Scientist: The target is TssD, a type VI secretion system tube protein from an unclassified Dysgonomonas: MFSHKSYLKLGEVTGTDFTSLIKSGYELDDFEYGFQQGIDSTGKAVTEVYGGTLSLTIPTLPPDAIVEWVLNSRKYKSGAVIMLNEQNEPLEKLLFENAACVNMSLDYTQKGRAYITTKVVLQAERLIFDNGFDFDNFWTK

The starting design is a 66-residue minibinder: GPDDAAEFRHVRRYLDTGETEELVIEIPDSPDQAAIARSLMDRHLRLAAAHPDEPISHTITLRRLQ

Here is the predicted structure of the unmutated complex.
Amino acid sequence: MFSHKSYLKLGEVTGTDFTSLIKSGYELDDFEYGFQQGIDSTGKAVTEVYGGTLSLTIPTLPPDAIVEWVLNSRKYKSGAVIMLNEQNEPLEKLLFENAACVNMSLDYTQKGRAYITTKVVLQAERLIFDNGFDFDNFWTK
Amino acid sequence: GPDDAAEFRHVRRYLDTGETEELVIEIPDSPDQAAIARSLMDRHLRLAAAHPDEPISHTITLRRLQ
């Protein structure tokens, strides 16, 4: 199985080469995003598309910056998830703007080999994909 | 809001029985909130690590109560 590394980078997305990502980014085991839309009893869409949720999995104890972010209701951050190819070159990126960290969860398991993972849930105002798709929640803040 | 309390939640799941134990602590909105959350997390992680032979899964969650 081939695995590609992905990194979370906070702030201005400059220096997305491998050296910069190791120095200033957070390596991710996984990330996912989702979009939802409300439907009525006939299955017809009746709401706007809801989106902007990112779920990130970090294979470490919770970083201090993330703990501070989840606990500050007025702290919004922009950044990117950067996916590398097998040669550790930037392949794709997902930009997010004005994200709140709404949940942080740590799992620690002792059965067999000890495992530590931190799951972080972000709710962003805007997601910008490399293919040009741009999702915006148009928040009033 | 001005009273943004946080929730610290520690769930222990006994892997042999599937039983769970849950501790929930509300952390008041204060200048010390992040430090208290970090201290609780560190203490509970140390306690979990002190019993490495027990088949227990630990989940520790931080979130704001809004």
């Amino acid at each position: 199985m081939f695995s590609h590394k992905s990194y979370l980078k906070l702030g201005e997305v400059t220096g997305t080469d491998f050296t910069s990502l190791i120095k200033s980014g957070y390596e991710l085991d996984d990330f996912e995003y989702g979009f939802q839309q409300g439907i009525d009893s006939t299955g017809k869409a009746v709401t706007e598309v809801y989106g902007g949720t990112l779920s990130l999995t970090i294979p470490t104890l919770p970083p201090d910056a993330i703990v501070e972010w989840v606990l500050n209701s007025r702290k919004y951050k922009s950044g990117a998830v950067i996916m590398l190819n097998e040669q550790n070159e930037p392949l794709e990126k997902l930009l997010f703007e004005n994200a709140a960290c709404v949940n942080m969860s740590l799992d620690y398991t002792q059965k067999g080999r000890a495992y530590i993972t931190t799951k972080v849930v972000l709710q962003a105002e805007r997601l910008i994909f490399d293919n040009g798709f741009d999702f915006d929640n148009f928040w009033t803040k | 809001g001005p009273d943004d309390a946080a929730e610290f939640r520690h769930v222990r799941r006994y892997l042999d029985t599937g039983e769970t134990e849950e501790l929930v602590i509300e952390i008041p909105d204060s200048p010390d909130q992040a430090a208290i959350a970090r201290s609780l997390m560190d203490r509970h992680l140390r306690l979990a690590a002190a019993h490495p032979d027990e088949p227990i899964s630990h989940t520790i969650t931080l979130r704001r109560l809004q």

Where does it sit?

Colleague: Its third strand pairs with the target strand carrying Met104, Leu106 and Tyr108, while its helix covers target Pro62, Leu106 and Tyr108. A target helix spanning Asp64 to Leu71 borders the site. All structures and binding outcomes here are computed predictions, not measurements.

Scientist: In the first trial, what do the binder substitutions p.Asp4Tyr and p.Pro52Ser do to the strength of the complex?

Colleague: They are predicted to weaken it greatly, so the starting design stays. Both lie in loops, where Asp4 hydrogen-bonds to target Ser73 and Pro52 grazes target Gln110. The variant cannot be placed reliably, so its contacts offer no explanation.

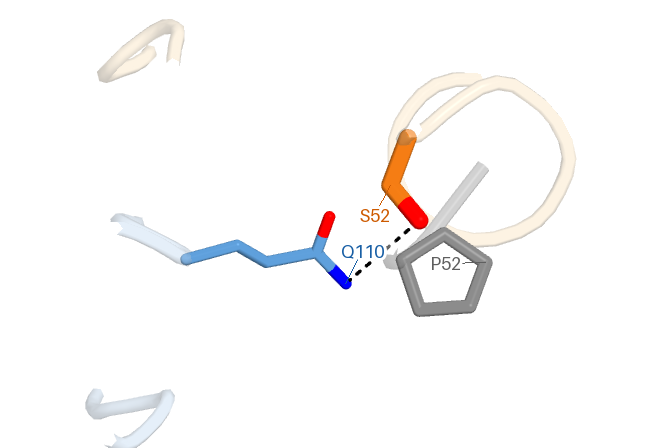
The p.Pro52Ser substitution beside target Gln110, with the old side chain gray, the new one orange and target residues blue. Here and below, any dashes link polar atoms that lie close in one sampled model; the text goes by what most predictions agree on, which may be fewer bonds.

Scientist: Does binding get worse or better with p.Arg64Pro?

Colleague: Better, the prediction says, making this the running best. In the third strand, Arg64 hydrogen-bonds to the target backbone at Trp69, Val70, Asn72 and Cys101. Proline gives up those bonds but still rests against target Val70 and Ser73, and binder Gln33 gains target Leu71. A compact, rigid residue may suit this spot.

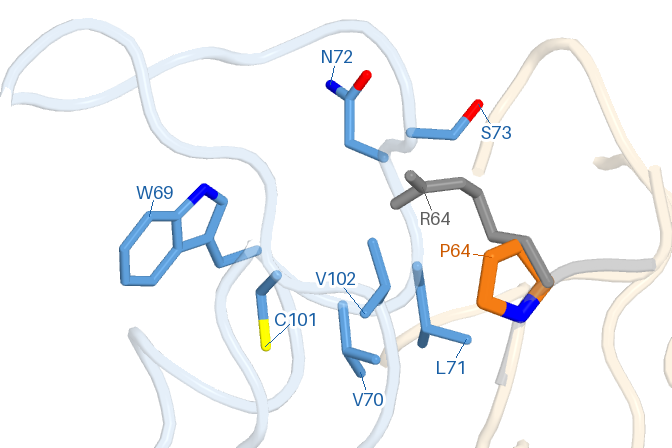
The p.Arg64Pro substitution with target Trp69 to Ser73, Cys101 and Val102.

Scientist: Would p.His44Phe with p.Ile56Ser compromise the binder's hold?

Colleague: Unlikely; the modelled hold tightens, and both are kept. On the helix, Phe44 meets target Leu106, where histidine has no stable partner. In the third strand, Ser56 replaces glancing contacts with a backbone hydrogen bond to target Gln110. Either added nonpolar cover or longer strand pairing could be responsible.

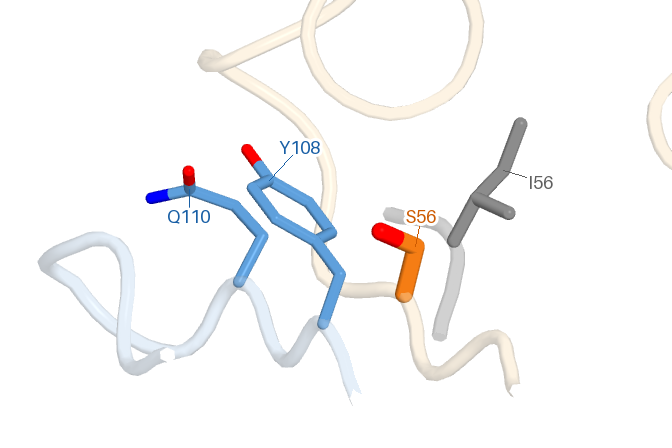
The p.Ile56Ser substitution with target Tyr108 and Gln110.

Scientist: Claim: a variant with p.Ala37Leu and p.Ala49Met binds about as well as the running best. True or false?

Colleague: False; predicted binding is far worse, and both are dropped. These helix alanines face the target, Ala37 near its Val67 and Leu71, Ala49 against its Tyr108. Larger side chains may not fit, though there is no dependable structure to show this.

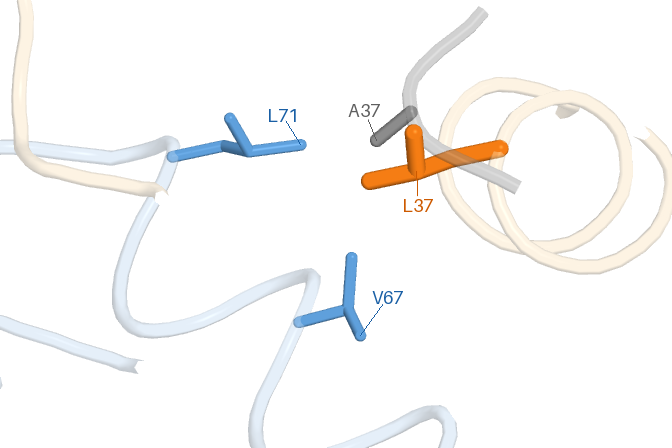
The p.Ala37Leu substitution with target Val67 and Leu71.

Scientist: True or false: p.Arg46Glu would cost some binding.

Colleague: True, computed binding falls, so arginine stays. Neither residue at this helix position keeps a target contact, so contacts don't explain it. Reversing the charge might affect the helix or longer-range attraction.

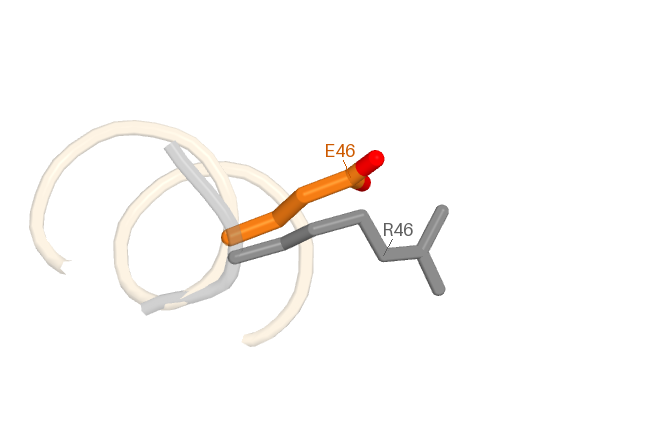
The p.Arg46Glu substitution, with no target residue near enough to draw.

Scientist: If the running best acquires p.Arg12Val and p.Ser30Gly, which way does binding move?

Colleague: Upward, by prediction, and both carry forward. Neither position, in the first strand and a loop respectively, engages the target before or after, so the effect is presumably indirect. Binder Leu15 and Pro55 now meet target Lys111, and binder Ser57 bonds to target Thr109. Some contacts with target Leu71 go, as does binder Phe44's with target Leu106.

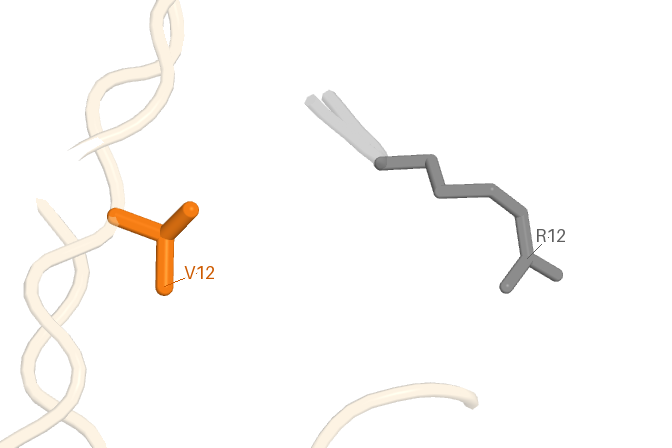
The p.Arg12Val substitution, with the old binder overlaid on the new pose and no target residue near enough to draw.

Scientist: What do p.Leu15Tyr and p.Leu45Met do to the complex?

Colleague: They strengthen it in the model and join the running best. Loop residue 15 loses target Lys111. On the helix, Leu45 lies against target Leu106 and Tyr108, whereas Met45 reaches target Leu61, Tyr108 and Ile116, plausibly because it is longer and more flexible. Binder His10 also gains a hydrogen bond to target Tyr108. This trial alone cannot divide the credit.

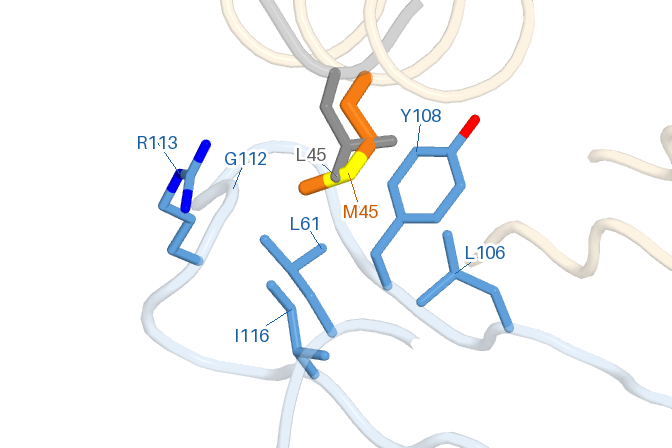
The p.Leu45Met substitution with target Leu61, Leu106, Tyr108 and Ile116.

Scientist: Is binding worse or better with p.His51Ala and p.Ile60Tyr?

Colleague: It is expected to be worse, so neither is kept. In the loop, Ala51 turns a faint contact with target Gln110 into a backbone hydrogen bond. Ile60, in the third strand, nestles against target Leu106 and Tyr108; tyrosine keeps the strand pairing but loses Tyr108. Its ring may fit that space poorly.

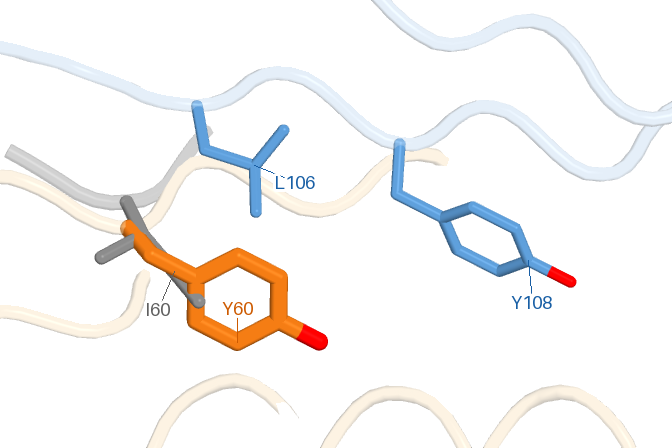
The p.Ile60Tyr substitution with target Leu106 and Tyr108.

Scientist: Would p.Glu54Gly with p.Ile60Gly compromise the hold?

Colleague: Yes, severely, according to the prediction, and both are discarded. Loop residue 54 loses a marginal contact with target Gln110. Gly60 retains the backbone bond to target Leu106 but has no side chain to cover it or Tyr108. That gap is a likely cause, though two glycines could also loosen the binder.

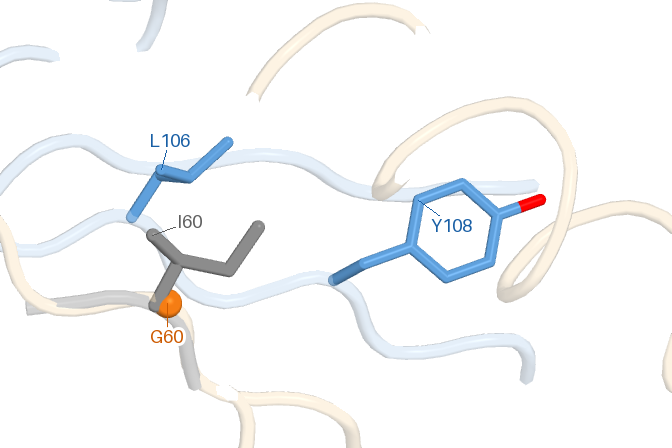
The p.Ile60Gly substitution with target Leu106 and Tyr108.

Scientist: Claim: p.Pro2Val with p.Ser57Trp leaves binding about equal. True or false?

Colleague: True as modelled, so the running best stands. Loop residue 2 stays off the interface. Ser57 skims target Tyr108, while tryptophan lies across target Asp107 and Thr109. Covering this polar side of the strand apparently adds little.

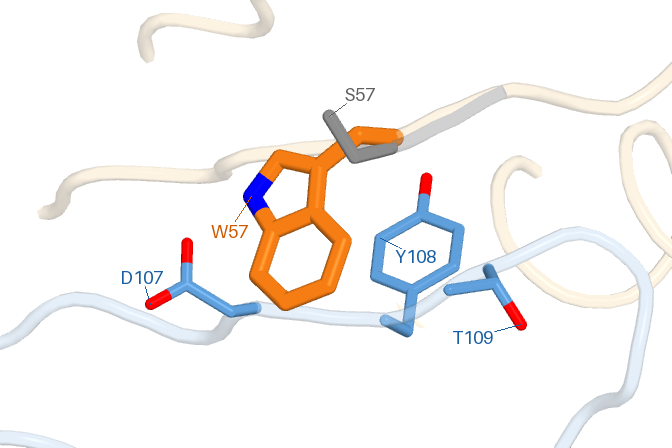
The p.Ser57Trp substitution with target Asp107, Tyr108 and Thr109.

Scientist: True or false: p.Glu54Leu with p.Thr59Val would cost some binding.

Colleague: True, predicted binding drops, and neither is adopted. Residue 54 brushes target Gln110 either way. In the third strand, Thr59 hydrogen-bonds to target Asp107. Valine has a similar shape but no hydroxyl, and the missing bond may explain the loss.

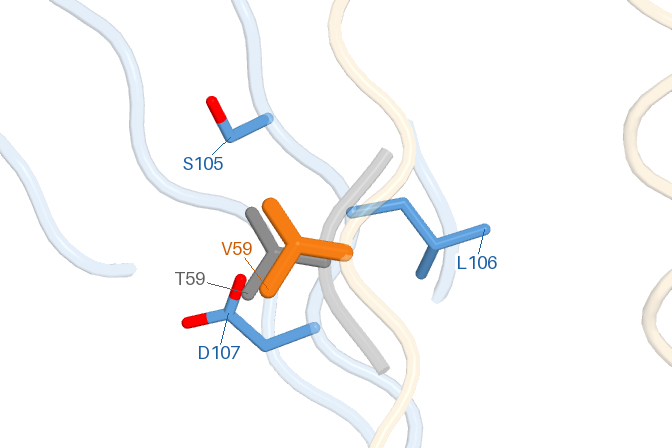
The p.Thr59Val substitution with target Ser105, Leu106 and Asp107.

Scientist: Suppose the running best acquires p.Thr61Asp. Where does binding go?

Colleague: Probably nowhere; the prediction is flat, so threonine stays. It lightly touches target Asn103 to Ser105 from the paired strand. Aspartate adds a hydrogen bond to Ser105, perhaps offset by the cost of shedding water.

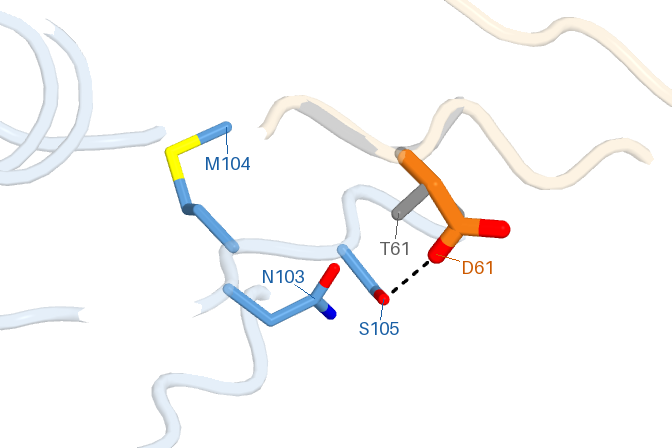
The p.Thr61Asp substitution with target Asn103, Met104 and Ser105.

Scientist: What do p.Gln33Leu and p.Ser57Met do to the strength of the complex?

Colleague: Nothing notable is predicted, and neither is retained. On the helix, Leu33 leans on target Leu71 as glutamine does. Met57, like serine, only skims the target strand around Tyr108.

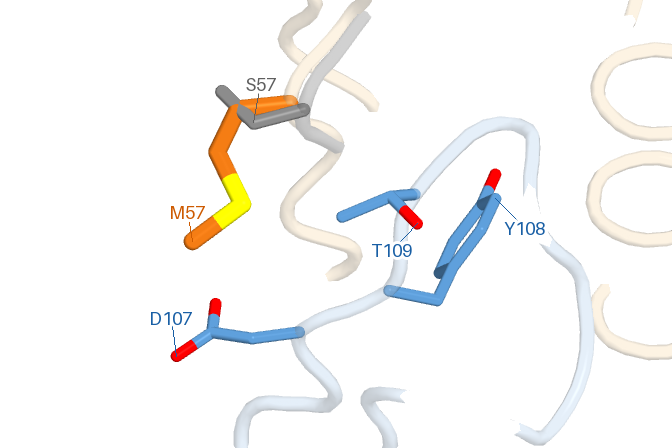
The p.Ser57Met substitution with target Asp107, Tyr108 and Thr109.

Scientist: Does p.Phe44Arg make binding worse or better?

Colleague: Neither, in the model, so phenylalanine remains. By now it just grazes target Tyr108. Arginine makes a backbone hydrogen bond with that residue while binder Ala48 loses contact with it, possibly an even trade.

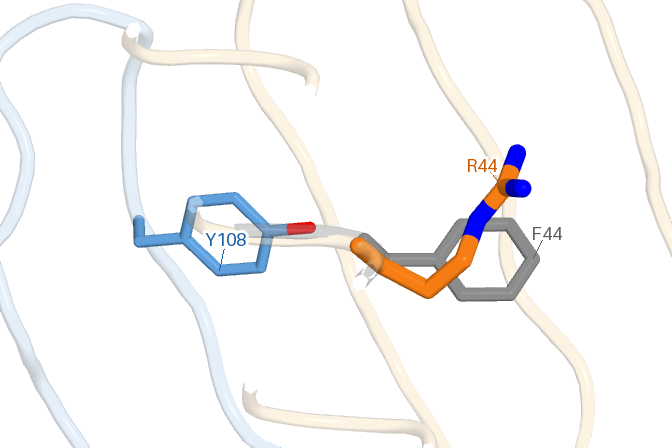
The p.Phe44Arg substitution with target Tyr108.

Scientist: Would p.Met41Tyr with p.His58Arg compromise the hold?

Colleague: Yes, the computed hold is far weaker, and both are rejected. On the helix, Met41 spans target Pro62 and Leu106; tyrosine bonds to the Pro62 backbone but loses Leu106. Arg58 keeps the strand pairing but loses histidine's packing against target Tyr108 and Thr109. Either loss could matter.

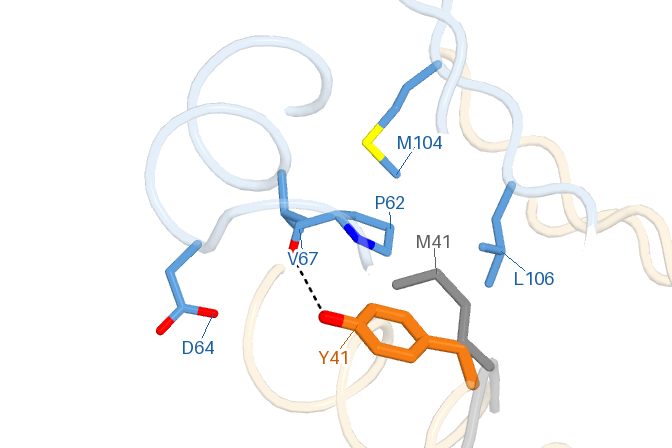
The p.Met41Tyr substitution with target Pro62, Asp64, Val67, Met104 and Leu106.

Scientist: Claim: the p.Met45Leu variant and the running best bind about equally. True or false?

Colleague: False; it is predicted to bind worse, so methionine stays. Leucine returns to target Leu106 and Tyr108, giving up Leu61 and Ile116, and binder His10 loses its bond to target Tyr108. This reversal isolates position 45 and suggests that methionine's reach matters.

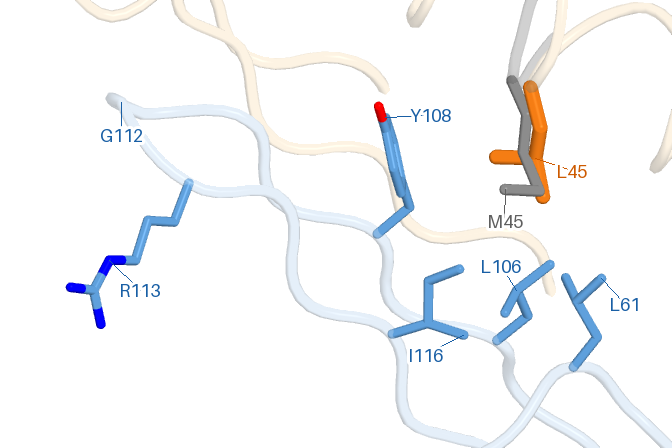
The p.Met45Leu substitution with target Leu61, Leu106, Tyr108 and Ile116.

Scientist: True or false: p.Arg38Lys would cost some binding.

Colleague: False; modelled binding is about the same, and arginine is kept. Both form a salt bridge from the helix to target Asp64, with lysine also touching target Val67. Either positive side chain seems to serve.

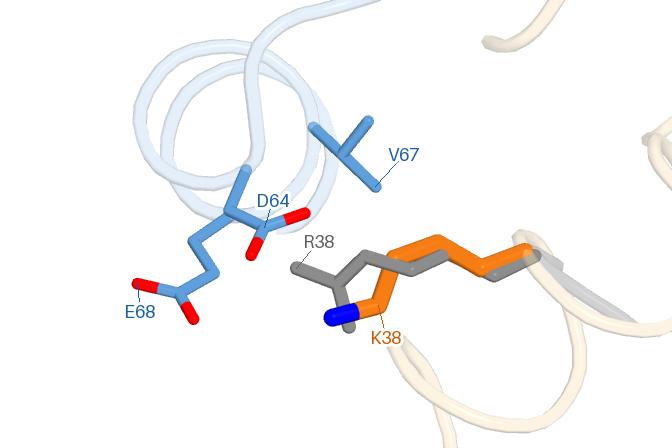
The p.Arg38Lys substitution with target Asp64, Val67 and Glu68.

Scientist: Which design is best overall?

Colleague: The one carrying p.Arg12Val, p.Leu15Tyr, p.Ser30Gly, p.His44Phe, p.Leu45Met, p.Ile56Ser and p.Arg64Pro. Its interface is confidently modelled, and it is predicted to bind far better than the start: GPDDAAEFRHVVRYYDTGETEELVIEIPDGPDQAAIARSLMDRFMRLAAAHPDEPSSHTITLRPLQ

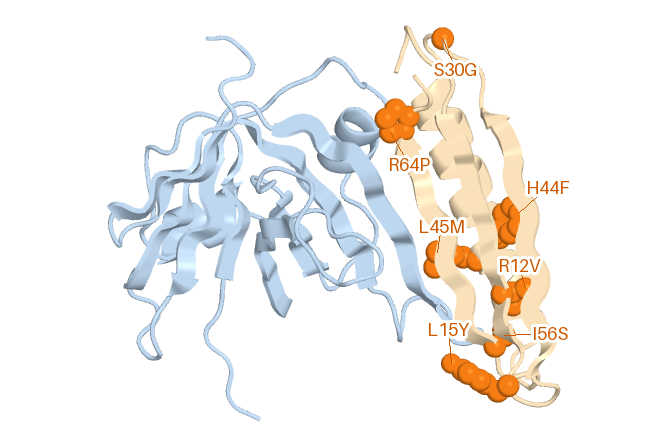
The final complex, with the target pale blue, the binder pale orange and side chains that differ from the start as orange spheres.

Scientist: What does this target want from a binder?

Colleague: The predictions favor a paired strand backed by closely fitting nonpolar side chains. Binder His58, Ile60 and Leu62 pair with target Tyr108, Leu106 and Met104 and pack against them, while binder Thr59 offers target Asp107 a hydroxyl. From the helix, they favor flexible methionines at 41 and 45 over the target's hydrophobic patch, and accept arginine or lysine at 38 opposite target Asp64. At binder position 64, proline is preferred to arginine.

They argue against leucine at binder position 45 and glutamate at 46. Less firmly, since these substitutions come in pairs, they discourage glycine or tyrosine at 60, valine at 59, enlarging Ala37 and Ala49, tyrosine at 41 with arginine at 58, and tyrosine at 4 with serine at 52. Extra contacts from 57 or 61 bring no predicted gain, so preserving the fit around target Leu106 and Tyr108 appears to be the higher priority.